# Reshaping a minibinder against HypA

A histidine stands out at this site on HypA, a bacterial hydrogenase maturation factor: its ring sits on a helix beside a strand of alternating greasy and polar residues. The binder is an 83-residue miniprotein.

Target sequence: MMHEYSITDSMLKEVLSQADEHGAKRVTRIKLLVGEAAGVVPECVQFYFDVMKQGTIAQDAKLEFERVGLRLRCPKCGAEFGSIDDMCDCNAGAEFVSGQEMVIESIEIEDGKR

Starting binder: NEEEDGKHKIYMDMRWIQRPGKPLRAIAFYYDERTGEAGRRLIFYDEEEEDEEFLELFEREYEEFLKRMKKLMKKKKKKKKKQ

Computed backbone of the complex, before any changes:
Amino acid sequence: MMHEYSITDSMLKEVLSQADEHGAKRVTRIKLLVGEAAGVVPECVQFYFDVMKQGTIAQDAKLEFERVGLRLRCPKCGAEFGSIDDMCDCNAGAEFVSGQEMVIESIEIEDGKR
Amino acid sequence: NEEEDGKHKIYMDMRWIQRPGKPLRAIAFYYDERTGEAGRRLIFYDEEEEDEEFLELFEREYEEFLKRMKKLMKKKKKKKKKQ
Repeated sequence: MMHEYSITDSMLKEVLSQADEHGAKRVTRIKLLVGEAAGVVPECVQFYFDVMKQGTIAQDAKLEFERVGLRLRCPKCGAEFGSIDDMCDCNAGAEFVSGQEMVIESIEIEDGKR
Repeated sequence: NEEEDGKHKIYMDMRWIQRPGKPLRAIAFYYDERTGEAGRRLIFYDEEEEDEEFLELFEREYEEFLKRMKKLMKKKKKKKKKQ
């Protein structure tokens, strides 16, 4: 099962922790990279974020998503592929290079100095 | 001093890692573009587990993160000059 609630909760907690450590008065933007194969629905993350952000310094932040394409590699021959359908004939399985993750890429903060 | 409105960006790389036979863990890296301060955190990791393979991954990924940040800052300087 997808766990968008848990992912969103931990994402927001880390964002708030970093913002506090840097003296932020507000978080204005959070950018997420979402892997094609992450099993995460951006609309669900947005829904939970809109609820969880209330009463925090991120309550007015914009949550932005960027998709990350699937990249696979054969552990035997080392060739990279964009889908399982394009894999080589080695029958050695597949290693994920990218596309399974959700990543906080950056946040933008206002620290109130000025 | 620059004429910033008190806004700046913190680059991060937080991801969750699930390995067979191991508990769920997360790593988080940060880089403050204003100060150049960088850091890292292990999340859900108990040091008594003695998982050297994971710790090596963590350190390697942090070094790669720092390299990416250095390249990014260099590109932003180059792009700003061209404008």

All structures and binding outcomes here come from computation, not experiment.

The binder's first strand pairs with the target's strand around Glu105 to Ile109, while its sheet covers the target helix carrying Ser10, Glu14, Gln18 and that histidine, His22. Each step makes two replacements in the binder and is compared with the reference, the best design so far.

## Step 1: Glu2 to Arg, Asp13 to Glu

Q: What do a reversed terminal charge and a longer first-strand acid do?

A: They are predicted to be tolerated, and the reference stands. Where Asp13 only grazes the target's Val103 and Ile104, Glu13 rests on Val103 and forms a backbone hydrogen bond with Ile104, to no evident benefit. Position 2 has no lasting contact either way.

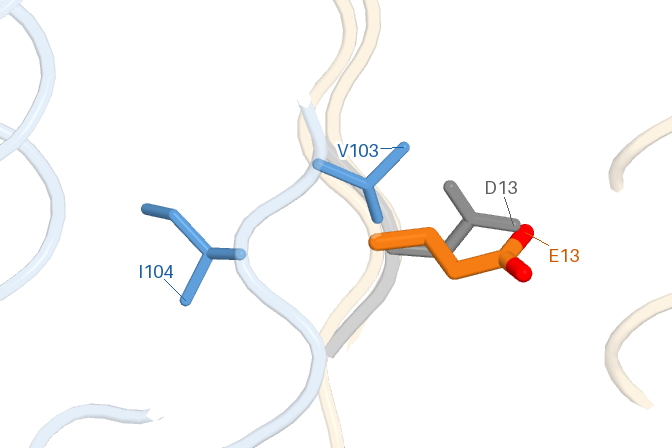
Asp13 to Glu by the target's Val103 and Ile104, with the old side chain gray, the new one orange and target residues blue. In every panel, a dashed line is a polar contact in that particular model; some don't hold up in repeat predictions, and the text doesn't count them.

## Step 2: Glu2 to Tyr, Glu37 to Arg

Q: How does replacing these two acids play out?

A: Computed binding holds level, leaving the reference unchanged. Position 2 stays free, and third-strand Arg37 gives up Glu37's faint touch on the target's His22. The salt bridge from binder Lys7 to target Glu110 disappears, suggesting it is dispensable.

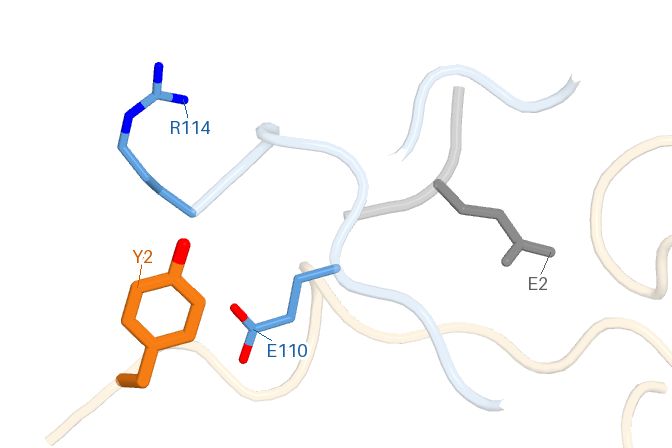
Glu2 to Tyr, with the target's Glu110 and Arg114.

## Step 3: Glu2 to Gln, Glu4 to Asp

Q: What about conservative replacements in the opening loop?

A: The pair is predicted to be tolerated but is not kept. Neither position holds onto the target, before or after, and Lys7 again loses its salt bridge without apparent cost.

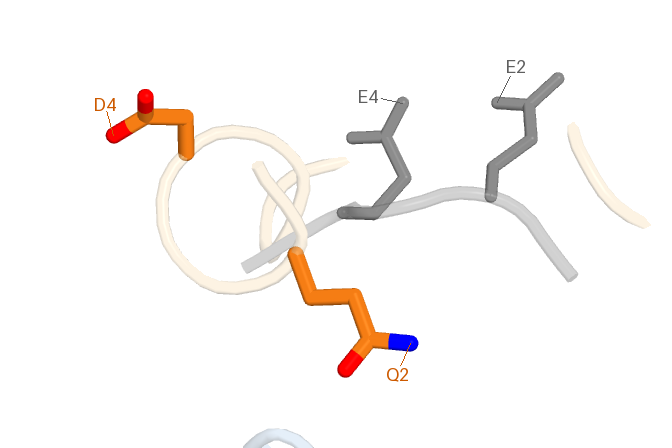
Glu2 to Gln and Glu4 to Asp, with no target residue close enough to draw.

## Step 4: Glu3 to Tyr, Asp13 to His

Q: What happens when rings replace a loop acid and a strand acid?

A: Computed binding goes up, and this becomes the reference. His13 settles on the target's Val103, which Asp13 only brushed; position 3 remains out of contact. Binder Arg15 trades Val103 for a salt bridge to target Glu101, and Lys7 reaches target Glu108. Shedding negative charge may suit this acidic surface, though neither replacement is tested alone.

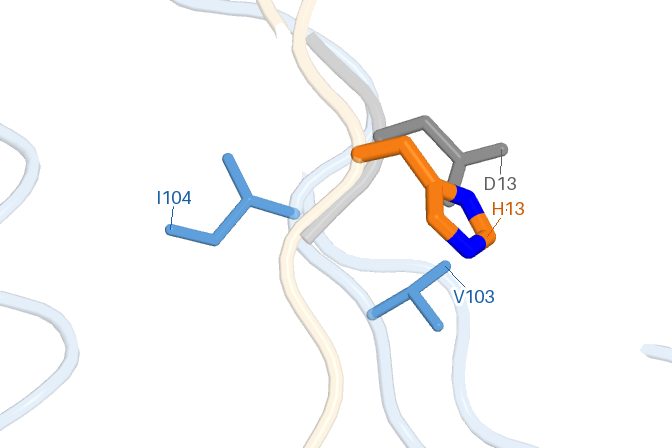
Asp13 to His beside the target's Val103 and Ile104.

## Step 5: Arg34 to Val, Ile43 to Phe

Q: How do these hydrophobic replacements in a loop and the third strand fare?

A: They are predicted to be damaging and are dropped. Val34 cannot make Arg34's salt bridge to the target's Asp111. Phe43 presses on target Glu14, which Ile43 hardly reached, but a greasy ring is probably a poor partner for an acid.

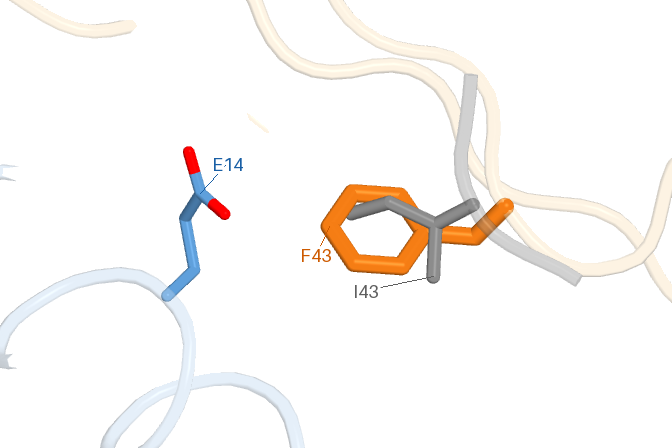
Ile43 to Phe near the target's Glu14.

## Step 6: Gly6 to Ile, Met12 to Arg

Q: What follows from a branched loop residue and a positive charge in the first strand?

A: Computed binding goes down sharply, and the pair is discarded. The complex cannot be modelled with confidence, so the new contacts are unknown. In the reference, Met12 nestles against the target's Gln18, Ile104 and Ile107, a largely greasy spot that may reject a charge. Losing Gly6's flexibility could also matter.

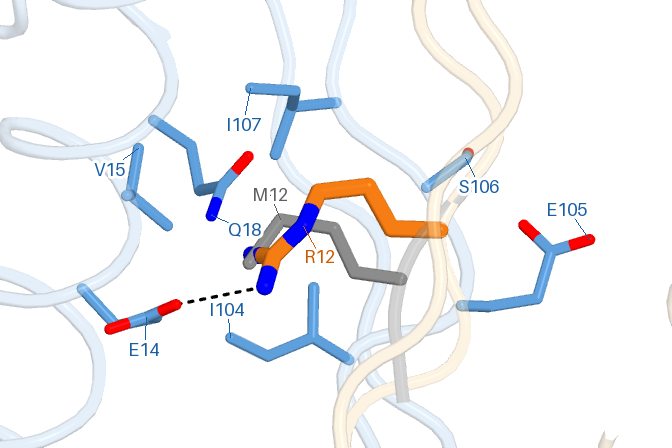
Met12 to Arg, with target residues including Gln18, Ile104 and Ile107.

## Step 7: Ala28 to Val, Arg41 to Gln

Q: What comes of these replacements in the second and third strands?

A: Computed binding goes down, so the reference stays. Gln41 exchanges Arg41's salt bridge to the target's Glu14 for a hydrogen bond to target Gln18, plausibly a weaker link. Val28 only skims Glu14, where Ala28 sat snugly, and binder Trp16 loses its hydrogen bond to target Ser10.

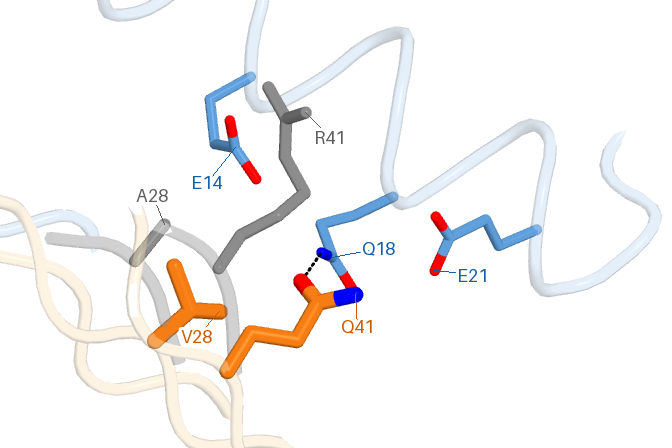
Arg41 to Gln and Ala28 to Val, with the target's Glu14, Gln18 and Glu21.

## Step 8: Met14 to Trp, Trp16 to Gln

Q: What if the first strand's tryptophan moves back two places?

A: The move is predicted to be advantageous and sets a new reference. Trp14 keeps Met14's contacts with the target's Ser10, Glu14 and Ile104, takes over Ile7 and Met11 from Trp16, and adds a backbone hydrogen bond to Ile104. Gln16 preserves the hydrogen bond to Ser10. The broad ring seems to span helix and strand while glutamine does the polar work.

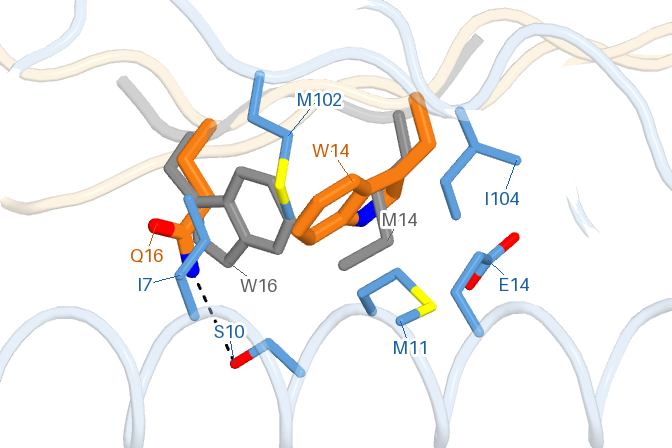
Met14 to Trp and Trp16 to Gln, with target residues including Ile7, Ser10, Met11 and Ile104.

## Step 9: Ile10 to Tyr, Glu64 to Asp

Q: How does a first-strand aromatic do alongside a shorter acid in the binder's helix?

A: The pair is predicted to be highly damaging and is set aside. Tyr10 retains Ile10's contacts with the target's His22, Ile107 and Ile109, while position 64 stays off the interface. Binder Asp32 loses touch with His22, hinting at crowding, but the contacts do not explain so large a fall.

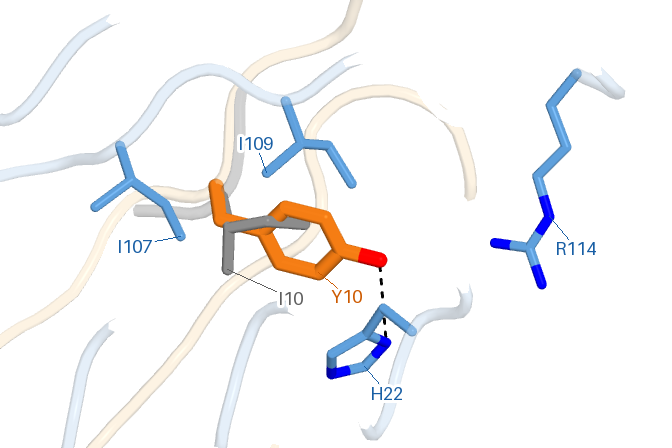
Ile10 to Tyr among the target's His22, Ile107 and Ile109.

## Step 10: Gly6 to His, Gln16 to Leu

Q: What do a ring in the loop and a leucine in the first strand bring?

A: A steep drop in computed binding, so neither is kept. His6 leans on the target's Lys113 in place of Gly6's backbone hydrogen bond to Asp111. Leu16 has no polar group to bond with target Ser10 and loses contact. Either loss could be responsible.

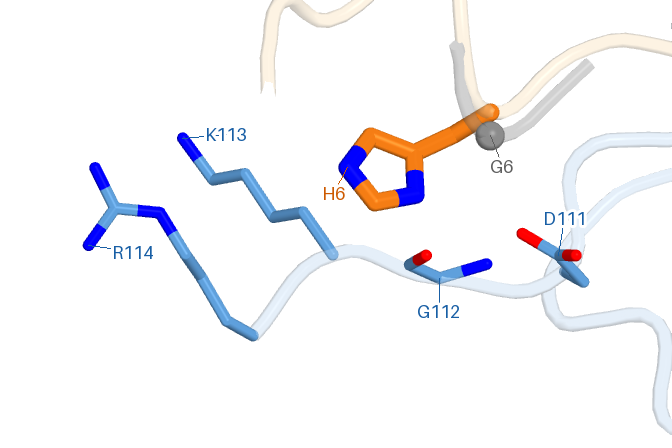
Gly6 to His near the target's Asp111 and Lys113.

## Step 11: Lys9 to Phe, Tyr30 to Met

Q: What if the first strand gains a ring and the second loses one?

A: Computed binding barely moves, and the reference stands. Phe9 keeps Lys9's contact with the target's Glu108, while binder Tyr11 takes over Ser106. Met30 lies against target Gln18 and His22, as Tyr30 does.

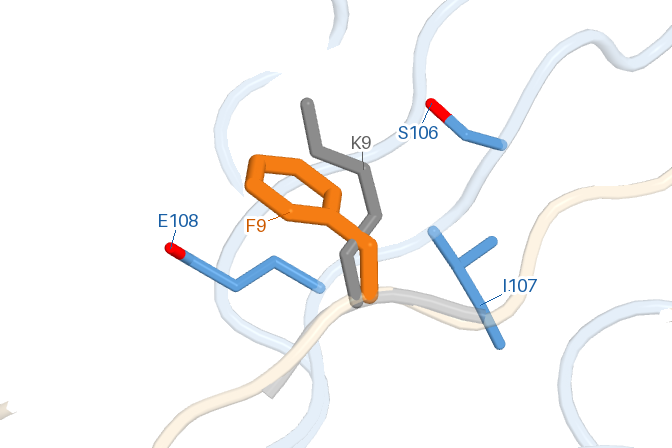
Lys9 to Phe by the target's Ser106 and Glu108.

## Step 12: Gln18 to His, Arg60 to His

Q: How do histidines fare in a binder loop and its helix?

A: Together they are predicted to be tolerated, without displacing the reference. The binder's Gln18 just grazes the target's His3, and its replacement makes no lasting contact. Position 60 has none before or after.

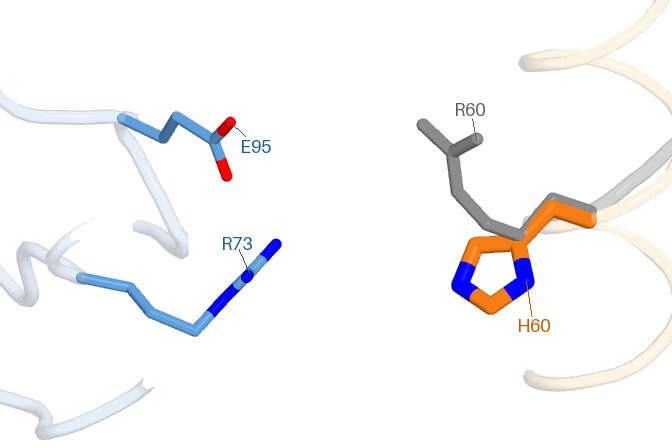
Arg60 to His, with the target's Arg73 and Glu95.

## Step 13: Met12 to Asp, Glu64 to Leu

Q: What happens with an acid added to the first strand and one removed from the helix?

A: Computed binding goes far down, and the design is dropped. Asp12 loses Met12's contact with the target's Ile107 and sits near target Glu14, where like charges probably repel. Binder Gln16 also loses its bond to target Ser10. Position 64 remains out of contact.

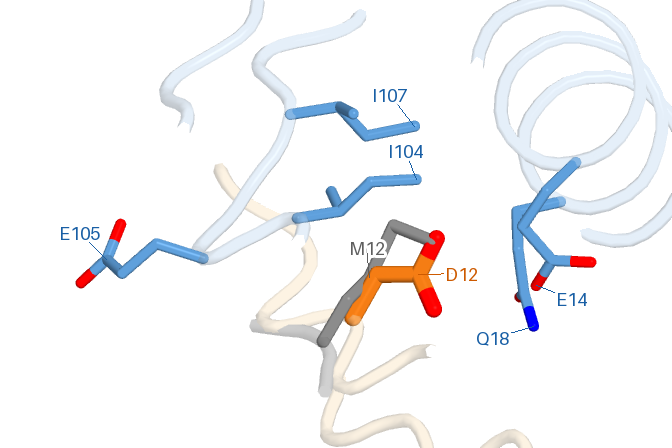
Met12 to Asp, with target residues including Glu14, Ile104 and Ile107.

## Step 14: His13 to Asp, Trp14 to Met

Q: What does restoring these two starting residues do?

A: It is predicted to be severely damaging, so His13 and Trp14 stay. Asp13 loosens its hold on the target's Val103. Met14 still reaches target Glu14 and Ile104 but gives up Ile7, Ser10, Met11 and the backbone hydrogen bond. With no tryptophan at 16 either, that helix patch appears uncovered.

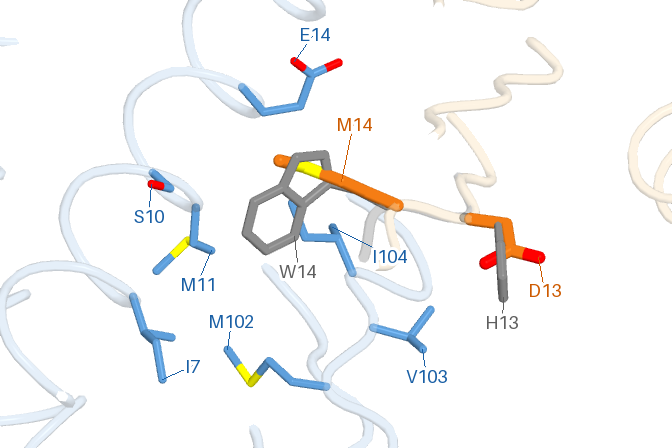
Trp14 to Met and His13 to Asp, with target residues including Ile7, Met11, Val103 and Ile104.

## Step 15: Lys9 to Phe, Tyr30 to Trp

Q: How does Phe9 fare with a larger second-strand ring?

A: Computed binding goes up, giving a new reference. Phe9 again rests on the target's Glu108, and Trp30 takes Tyr30's place against Gln18 and His22. Only position 30 differs from step 11, so tryptophan outperforms methionine here, perhaps by covering the same partners more broadly.

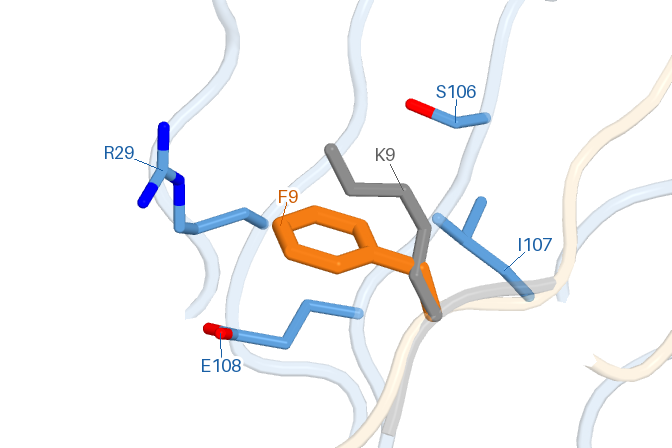
Lys9 to Phe, with the target's Arg29, Ser106, Ile107 and Glu108.

## Step 16: His8 to Tyr, Gln16 to Trp

Q: What about larger aromatics at both ends of the first strand?

A: They are predicted to be damaging and are not carried forward. Tyr8 keeps His8's backbone bond to the target's Ile109, but its side chain shifts to Asp111, which loses its bond with binder Gly6. Trp16 touches target Ser10 without Gln16's hydrogen bond, possibly because Trp14 now occupies the neighboring space.

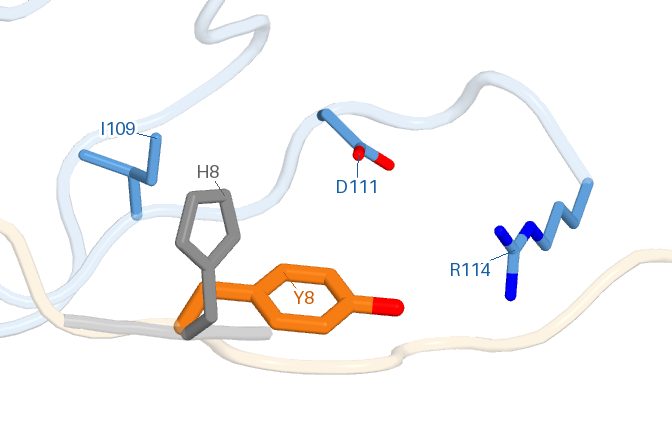
His8 to Tyr near the target's Ile109, Asp111 and Arg114.

## Step 17: Met12 to Ile, Arg41 to Leu

Q: How do branched hydrophobic residues do in the first and third strands?

A: Computed binding goes down steeply, and the reference holds. Ile12 keeps all of Met12's partners, whereas Leu41 forfeits Arg41's salt bridge to the target's Glu14. That loss echoes step 7 and is the likelier cause, though isoleucine's shape may contribute.

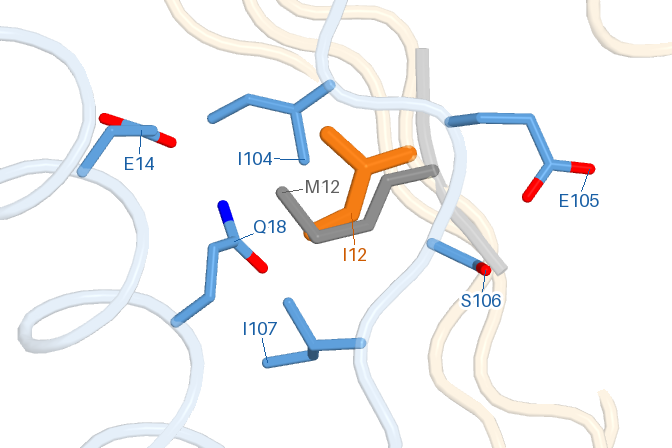
Met12 to Ile, with target residues including Gln18, Ile104 and Ile107.

## The final design

The best design comes from step 15 and carries Tyr3, Phe9, His13, Trp14, Gln16 and Trp30. Its interface is modelled confidently, and its predicted binding is far above the starting binder's.

Final sequence: NEYEDGKHFIYMHWRQIQRPGKPLRAIAFWYDERTGEAGRRLIFYDEEEEDEEFLELFEREYEEFLKRMKKLMKKKKKKKKKQ

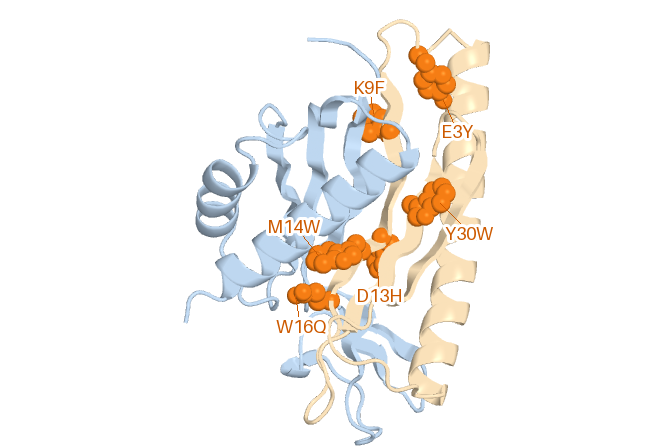
The final complex, with the target pale blue, the binder pale orange and side chains that differ from the start as orange spheres.

## What HypA wants from a binder

The predictions favor a strand paired backbone to backbone with the target's Ile104 to Asp111 stretch, with hydrophobic side chains reaching toward the helix. Binder Ile10 fits by target His22, Ile107 and Ile109, Met12 by Ile104 and Ile107, and a broad Trp14 by Met11 and Ile104. Another large ring, Trp30, suits target Gln18 and His22.

Around this core, they favor binder Arg41 opposite target Glu14, Gln16 bonding to target Ser10, His13 on target Val103, and glycine at binder position 6. Binder positions 2, 4, 18, 37 and 60 appear permissive.

Since replacements come in pairs, the cautions are inferences: avoid charge at binder position 12, extra bulk at 6, 8 and 10, greasy residues at 16 beside Trp14, and removing the arginines at 34 and 41 that face the target's acids.